# A helical minibinder against a YCII-related domain-containing protein

Target, a YCII-related domain-containing protein or one domain of it: MEAPMKYLILIQSNERSLAVWETLSEQQRFEFGRGHLQLSEEMAKAGVLVSSEGLGDPSLARWVSVRDGKTVASDGPFAEVKEHLAGFYLIDVESLDEAIGWAAKVPDAAYTEVEVRPVLDMSEWEF

Starting minibinder, 68 residues: MREEVLRRFAEAVLRGLREGRPHELRALFEREARHVFRELSDDGEDAERVAEEAFREMFDRVEERLAR

Predicted starting complex, target first:
């Protein structure tokens, strides 16, 4: 019995991706949104979808740290950060090649890049 | 009821296509699809098939509006 392998498909937003978005027609934007919904349904039917979400705008984020035992939450001084996570799919597949095949279907991959990264298998780690 | 749900979905999507950013539009599609699924599924014996039919009708309605 072979253990499943989990991968994240990470979607980034940056100045380039937003500029491309502004050039898209309403039909192209419709296909973008439809593509995400259809991909989620296809992954679920294939039994590989663990979770997926689109994330809110980075301006809604809070940055949290603990200093001297005290929780600190801020908007962050991170105006220089130019790459923001926009969404993800978490999938459970048999190989990296399979994960790449699914990632190629993510609408964002057609005009930017999406990242495929394995989830660490902590069952082999000793703590 | 069914027609009203589909009309509301189409109107929300069309507005979002003009006004939304990429991540907002994805979230809008997912949220509205979830609403349609919940409103059109009773006790869900065949909920997946009902939802698939509703999604096709929603997308067709939006595409008709975009085709002009």
């Amino acid at each position: 019995m072979e253990a499943p392998m989990k991968y994240l498909i990470l979607i980034q937003s940056n100045e380039r991706s937003l500029a491309v978005w502004e050039t898209l027609s309403e039909q192209q934007r419709f296909e973008f949104g439809r593509g995400h919904l259809q991909l989620s349904e296809e992954m679920a039917k294939a039994g590989v979808l663990v979770s997926s979400e689109g994330l809110g705008d980075p301006s809604l984020a809070r940055w949290v740290s603990v200093r001297d035992g005290k929780t600190v939450a801020s908007d962050g001084p991170f105006a220089e950060v130019k790459e923001h996570l926009a969404g993800f799919y978490l999938i459970d597949v048999e190989s990296l090649d399979e994960a790449i095949g699914w990632a190629a279907k993510v609408p964002d991959a057609a005009y930017t890049e999406v990242e495929v990264r394995p989830v660490l298998d902590m069952s082999e780690w000793e703590f | 009821m069914r027609e009203e749900v589909l009309r509301r979905f189409a109107e929300a999507v069309l507005r979002g296509l003009r006004e939304g950013r990429p991540h907002e539009l994805r979230a809008l599609f997912e949220r509205e699809a979830r609403h349609v699924f919940r409103e059109l599924s009773d006790d869900g014996e065949d909920a997946e098939r009902v939802a698939e039919e509703a999604f096709r009708e929603m997308f067709d309605r939006v595409e008709e509006r975009l085709a002009r």

The target's site has a helical side, where Trp21, Phe30, Phe32 and Leu37 lie among the charged Glu26, Arg29 and Arg34. Beside it are strands bearing Glu53, Gly54, Phe88 and Tyr89, and a loop bearing Asp57. The binder meets this surface with three helices and the loop joining the first two.

All structures and changes in binding here are computed predictions, unconfirmed by measurement. Each step makes one edit to the template, meaning the best design so far, and is compared with it.

## The middle helix and its flanking helices

What Arg26Asp does in step 1, basically, is reduce predicted binding sharply. Binder Arg26, in the middle helix, rests against target His36, Glu53, Gly54 and Tyr89 and hydrogen-bonds to the backbone of Glu53 and Phe88. With aspartate, no reliable bound arrangement emerges. The short acid probably fails to replace those bonds, and it would bring negative charge toward target Glu53.

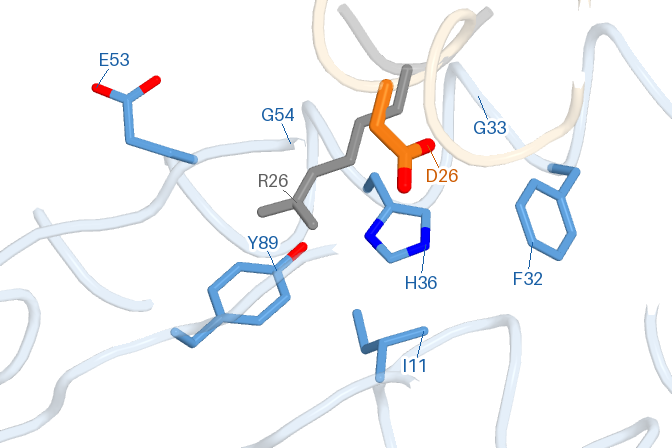
Arg26Asp, with the old side chain in gray, the new one in orange, and target residues including His36, Glu53 and Tyr89 in blue. These views use one predicted model apiece and draw its polar contacts as dashes; the text follows the consensus of the predictions, so the two can differ.

Step 2 introduces Met58Ile, and the binder is now predicted to bind more readily. Neither residue at this third-helix position holds a steady contact with the target. Elsewhere, binder Val13 meets target Phe30, binder Glu30 is no longer near the like-charged target Glu53, and binder Arg26 loses its packing against target Glu53 and Gly54. The benefit seems indirect, perhaps through how the helices settle together. Ile58 enters the template.

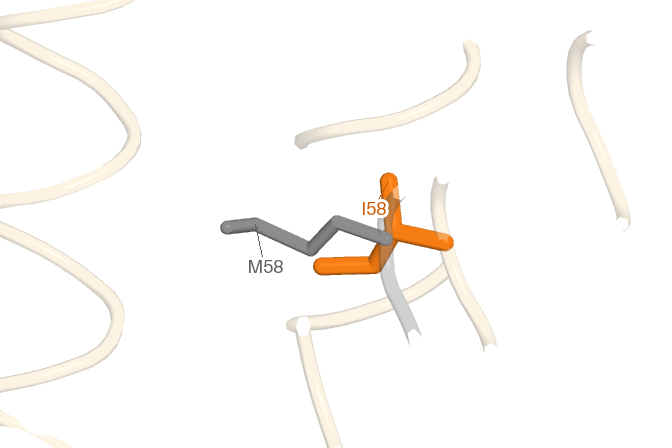
Met58Ile, with no target residue near enough to be drawn.

In step 3, Arg18His is expected to render the binder far less potent at binding than the template. Binder Arg18, in the first helix, pairs with target Glu26 in the starting design but only grazes Glu26 and Arg29 in the template. The histidine variant cannot be placed on the target with confidence. Lost charge or reach may matter, though such light contacts hardly explain so large an effect.

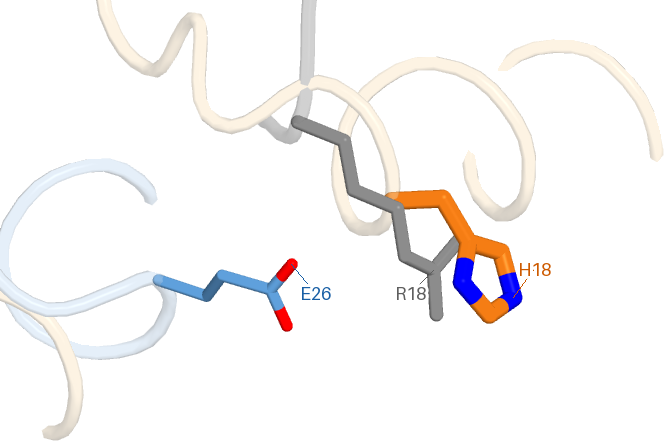
Arg18His, overlaid on the template's pose, beside target Glu26.

Predicted binding after Phe29Gln, step 4, is greatly reduced. From the middle helix, binder Phe29 lies against target Phe30, Gly33 and Arg34, where the glycine leaves room for a ring to approach the helix. The glutamine variant has no convincing docked structure, plausibly because a polar amide covers this patch poorly.

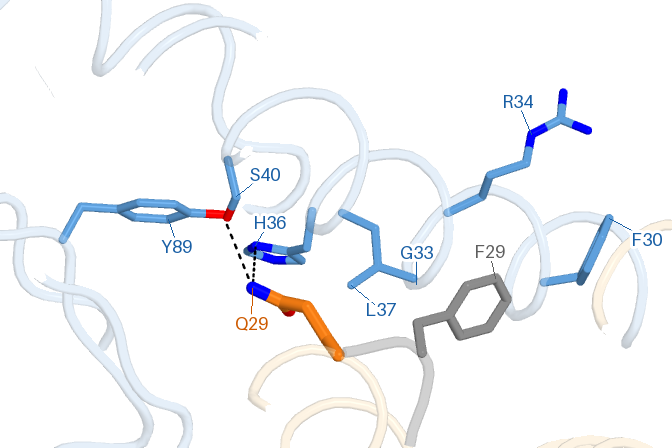
Phe29Gln among target residues including Phe30, Gly33, Arg34 and Leu37.

Step 5 places Val62Ile on the binder, and computed affinity rises above the template's. Both side chains touch target Phe30 from the third helix, and the extra carbon of isoleucine may fill the space beside the ring better. Binder Arg26 regains its packing against target Glu53 and Gly54, and binder Leu17 reaches target Glu26, while binder Val13 leaves target Phe30. The template now carries Ile58 and Ile62.

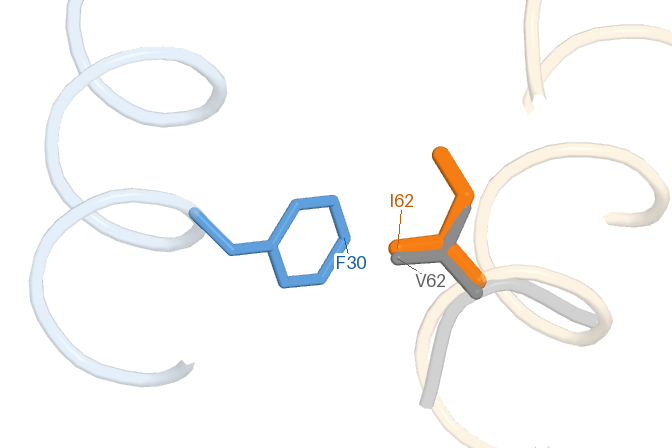
Val62Ile next to target Phe30.

## The strands and the surroundings of target Phe30

The basic effect of Arg26Tyr, step 6, is a large fall in predicted binding. Tyrosine still lies against target His36, Glu53 and Gly54 and adds a hydrogen bond to Ser52. It gives up the contact with target Tyr89 and both bonds to the target backbone. Taken with the aspartate result, this suggests that the site favors arginine's combination of length, positive charge and several hydrogen-bond donors.

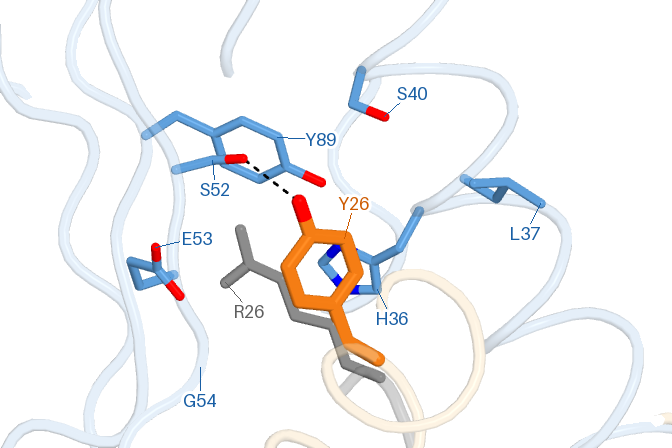
Arg26Tyr with target residues including His36, Ser52, Glu53 and Tyr89.

With Leu17Pro in step 7, the binder is predicted to bind much less readily. Binder Leu17, in the first helix, touches target Glu26, Arg29 and Phe30, and its backbone hydrogen-bonds to Arg29. No dependable complex is found with proline, which offers less nonpolar surface and may also distort the helix.

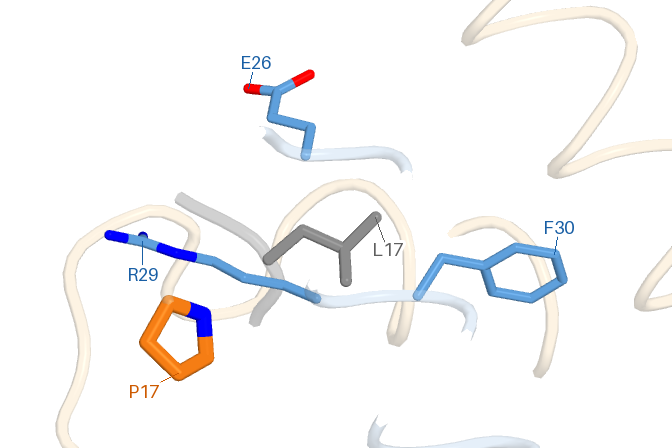
Leu17Pro, overlaid on the template's pose, with target Glu26, Arg29 and Phe30.

Phe59Leu, step 8, renders the modelled binder far less potent at binding. Leucine keeps both partners of this third-helix position, target Phe30 and Arg34, and binder Asp60 gains a salt bridge to Arg34. Across the interface, however, binder Arg26 loses its packing against target Glu53 and its bond to the Phe88 backbone. The smaller side chain may cover the same partners less fully and let the binder shift.

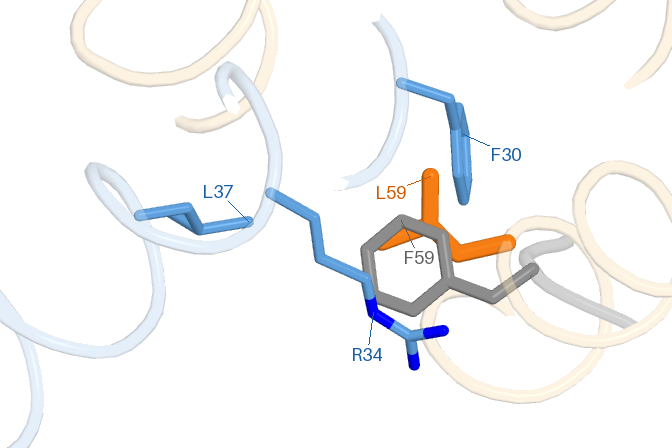
Phe59Leu facing target Phe30, Arg34 and Leu37.

After Phe29Asp in step 9, computed binding drops steeply. The ring's contacts with target Phe30, Gly33 and Arg34 give way to an uncertain placement of the whole binder. An acid could in principle pair with target Arg34, but burying it means stripping away its water. As with glutamine, the likely problem is a polar group on a patch suited to a nonpolar ring.

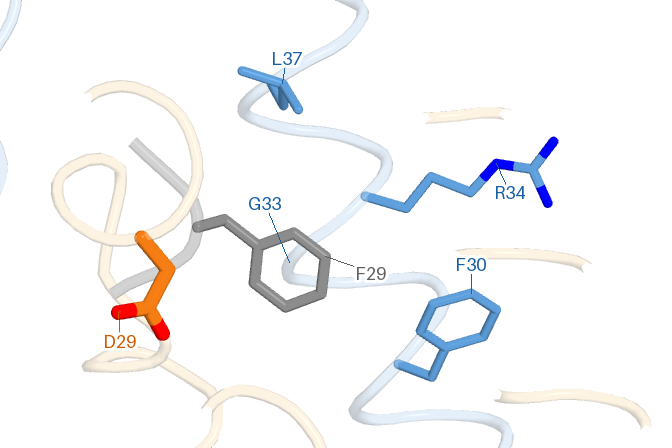
Phe29Asp, superposed on the template's pose, with target Phe30, Gly33, Arg34 and Leu37.

Step 10 puts Arg18Tyr on the binder, and predicted affinity falls far below the template's. Arginine merely brushes target Glu26 and Arg29, yet the tyrosine variant has no trustworthy binding mode. Both replacements here exchange a flexible cation for a ring, so attraction to target Glu26 may contribute, but the contacts leave the cause open.

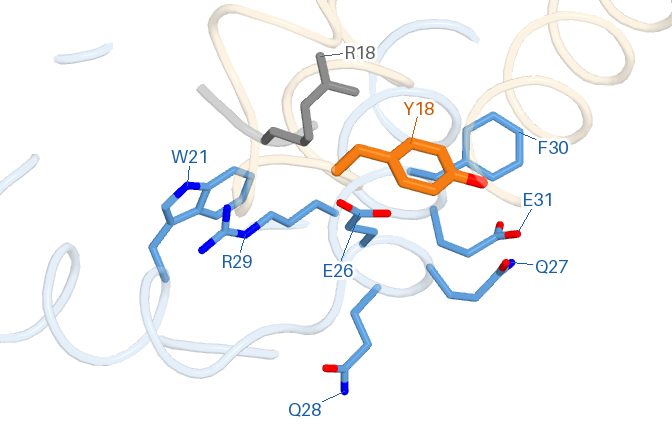
Arg18Tyr, overlaid on the template's pose, near target residues including Glu26, Arg29 and Phe30.

What Val36Ala does in step 11 is cut predicted binding severely. Binder Val36, in the middle helix, has no lasting contact with the target, and still the alanine variant fails to dock convincingly. The interface contacts do not explain this, although a loss of packing inside the binder is possible.

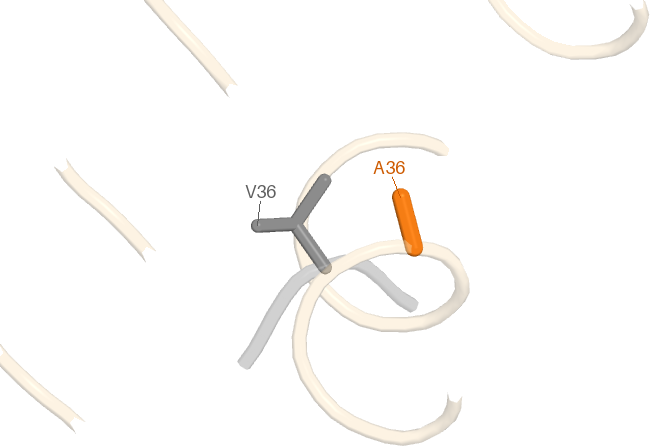
Val36Ala, with no target residue within drawing range.

Given Leu17Asn in step 12, the binder is expected to bind far less readily. In place of leucine's contacts with target Glu26, Arg29 and Phe30, there is no well-defined complex. Asparagine is close to leucine in size but polar. Like proline, it also suits a helix less well, so both edits may cost packing, helix stability or both.

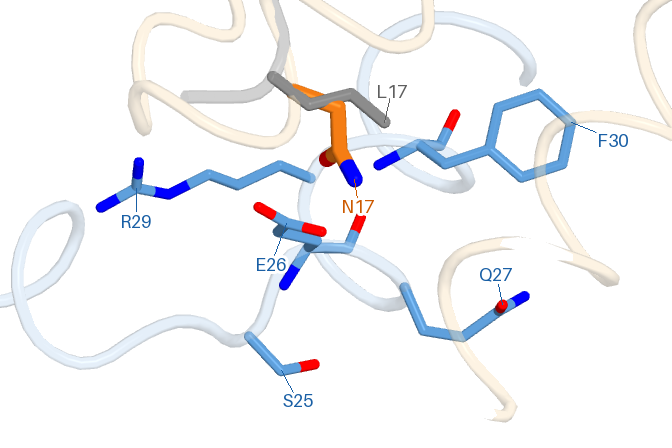
Leu17Asn, superposed on the template's pose, with target residues including Glu26, Arg29 and Phe30.

## The target-facing side of the middle helix

In step 13, Leu25Tyr is predicted to make the binder less potent at binding than the template. Binder Leu25 sits against target Trp21 and Arg29. Tyrosine keeps both, adds Phe32 and Gly33, and hydrogen-bonds to the Arg29 backbone, while binder Arg18 gains a salt bridge to target Glu26. Against this, binder Leu17 and His23 lose packing with target Arg29 and Gly56, respectively, and binder Arg26 loses its bond to target Phe88. The larger ring appears to win contacts at its neighbors' expense.

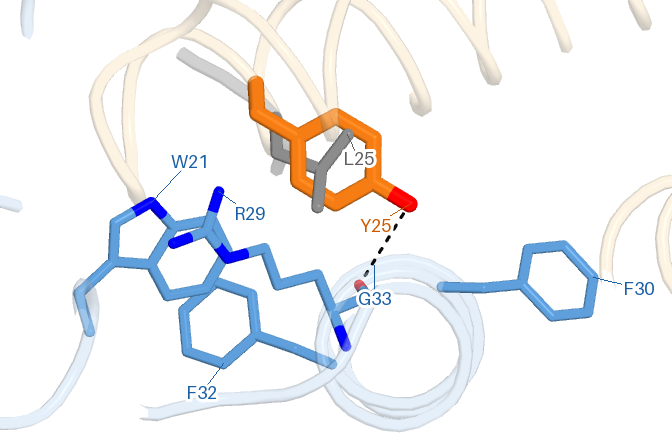
Leu25Tyr among target Trp21, Arg29, Phe30, Phe32 and Gly33.

Modelled binding after Glu30Leu, step 14, is much weaker. Binder Glu30 lies near target Glu53 in this template, and leucine replaces that apparent repulsion with packing against target His36, Glu53 and Tyr89. Binder Arg26, though, now touches target Ile11 and loses both its packing and its hydrogen bond with Glu53, and binder Pro22 leaves target Phe32. Leucine may be crowding the arginine out of its place.

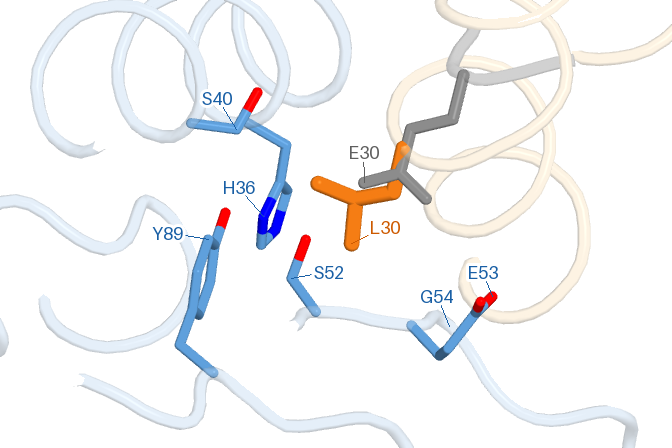
Glu30Leu with target residues including His36, Glu53 and Tyr89.

## The first helix and the loop that follows it

Step 15 brings Arg21Met to the binder, and computed affinity decreases greatly. Binder Arg21, in the loop, forms a salt bridge with target Asp57, whereas the methionine variant finds no secure position on the target. Methionine is long and flexible but uncharged, so the missing ion pair is a likely contributor.

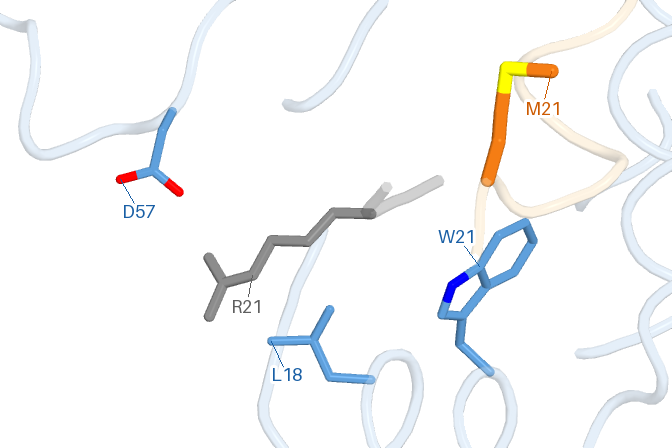
Arg21Met, overlaid on the template's pose, with target Leu18, Trp21 and Asp57.

What Arg21Pro does in step 16, in essence, is reduce predicted binding. The salt bridge again disappears, and proline only skims target Trp21 and Asp57, but binder His23 gains a hydrogen bond to the Asp57 backbone. That bond, or a stiffer loop, may be why the loss is smaller than with methionine.

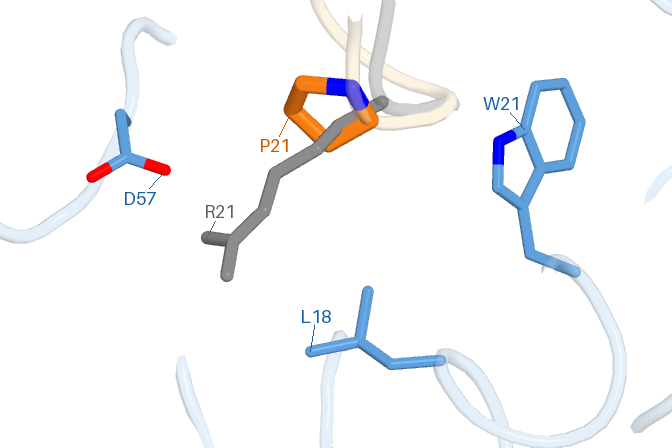
Arg21Pro beside target Leu18, Trp21 and Asp57.

Carrying Ala10Val in step 17, the binder is predicted to bind about as before. Neither residue at this first-helix position engages the target steadily, and the added bulk seems to be tolerated without benefit. The template keeps Ala10.

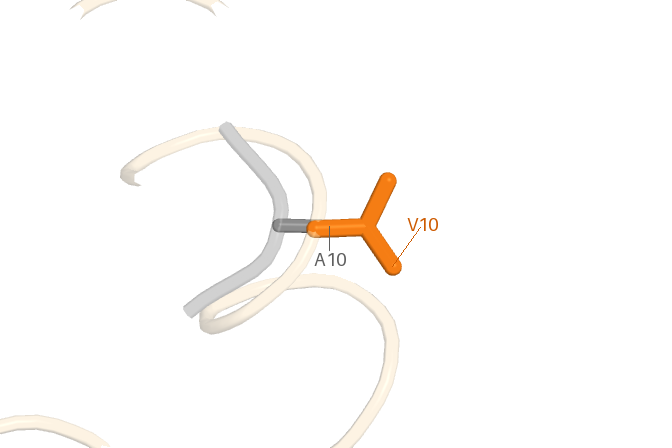
Ala10Val, with no target residue close enough to appear.

In step 18, Gly20Leu is expected to render the binder more potent at binding than the template. This loop position hydrogen-bonds to target Trp21 through its backbone both before and after the edit. The only new contact is elsewhere, between binder Phe29 and target Leu37. Leucine is more conformationally restricted than glycine and may steady the loop, though the contacts do not establish this. The edit is kept.

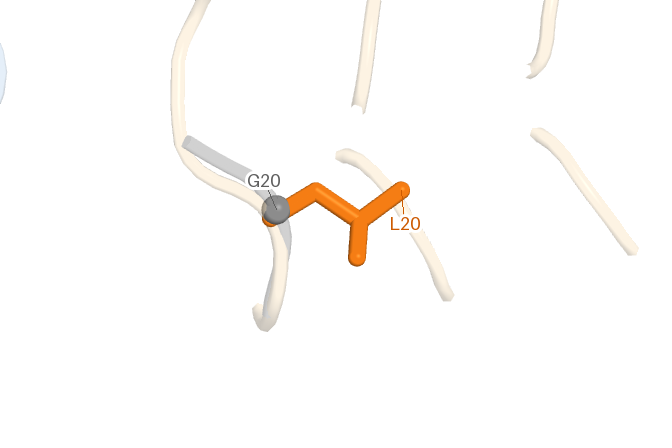
Gly20Leu, with no target residue near enough to be shown.

## The whole interface

The best design combines Gly20Leu, Met58Ile and Val62Ile. Its predicted binding is far better than that of the starting design, and its interface is modelled with confidence.

Final sequence: MREEVLRRFAEAVLRGLRELRPHELRALFEREARHVFRELSDDGEDAERVAEEAFREIFDRIEERLAR

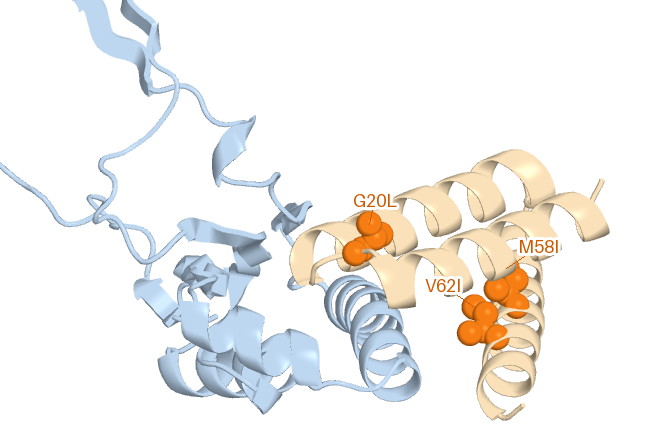
The final complex, with the target in pale blue, the binder in pale orange, and side chains that differ from the start as orange spheres.

On the target's helical side, the predictions favor nonpolar cover around Phe30. The binder supplies it with leucine at 17, phenylalanine at 29 and 59, and isoleucine at 62, while leucine at 25 lies against target Trp21. Toward the strands and loop, they favor arginine at binder position 26, bonding to the backbone of target Glu53 and Phe88, and at binder position 21, pairing with target Asp57. They also prefer several binder side chains that touch the target little or not at all: Arg18, Leu20, Val36 and Ile58.

The predictions disfavor polar replacements at binder positions 17 and 29, proline at 17, smaller side chains at 36 and 59, and loss of the arginines at 18, 21 and 26. They also disfavor tyrosine at 25 and leucine at 30, both of which add contacts while costing binder Arg26 a hydrogen bond. What they reward against this target is a modest aliphatic change that leaves those bonds intact.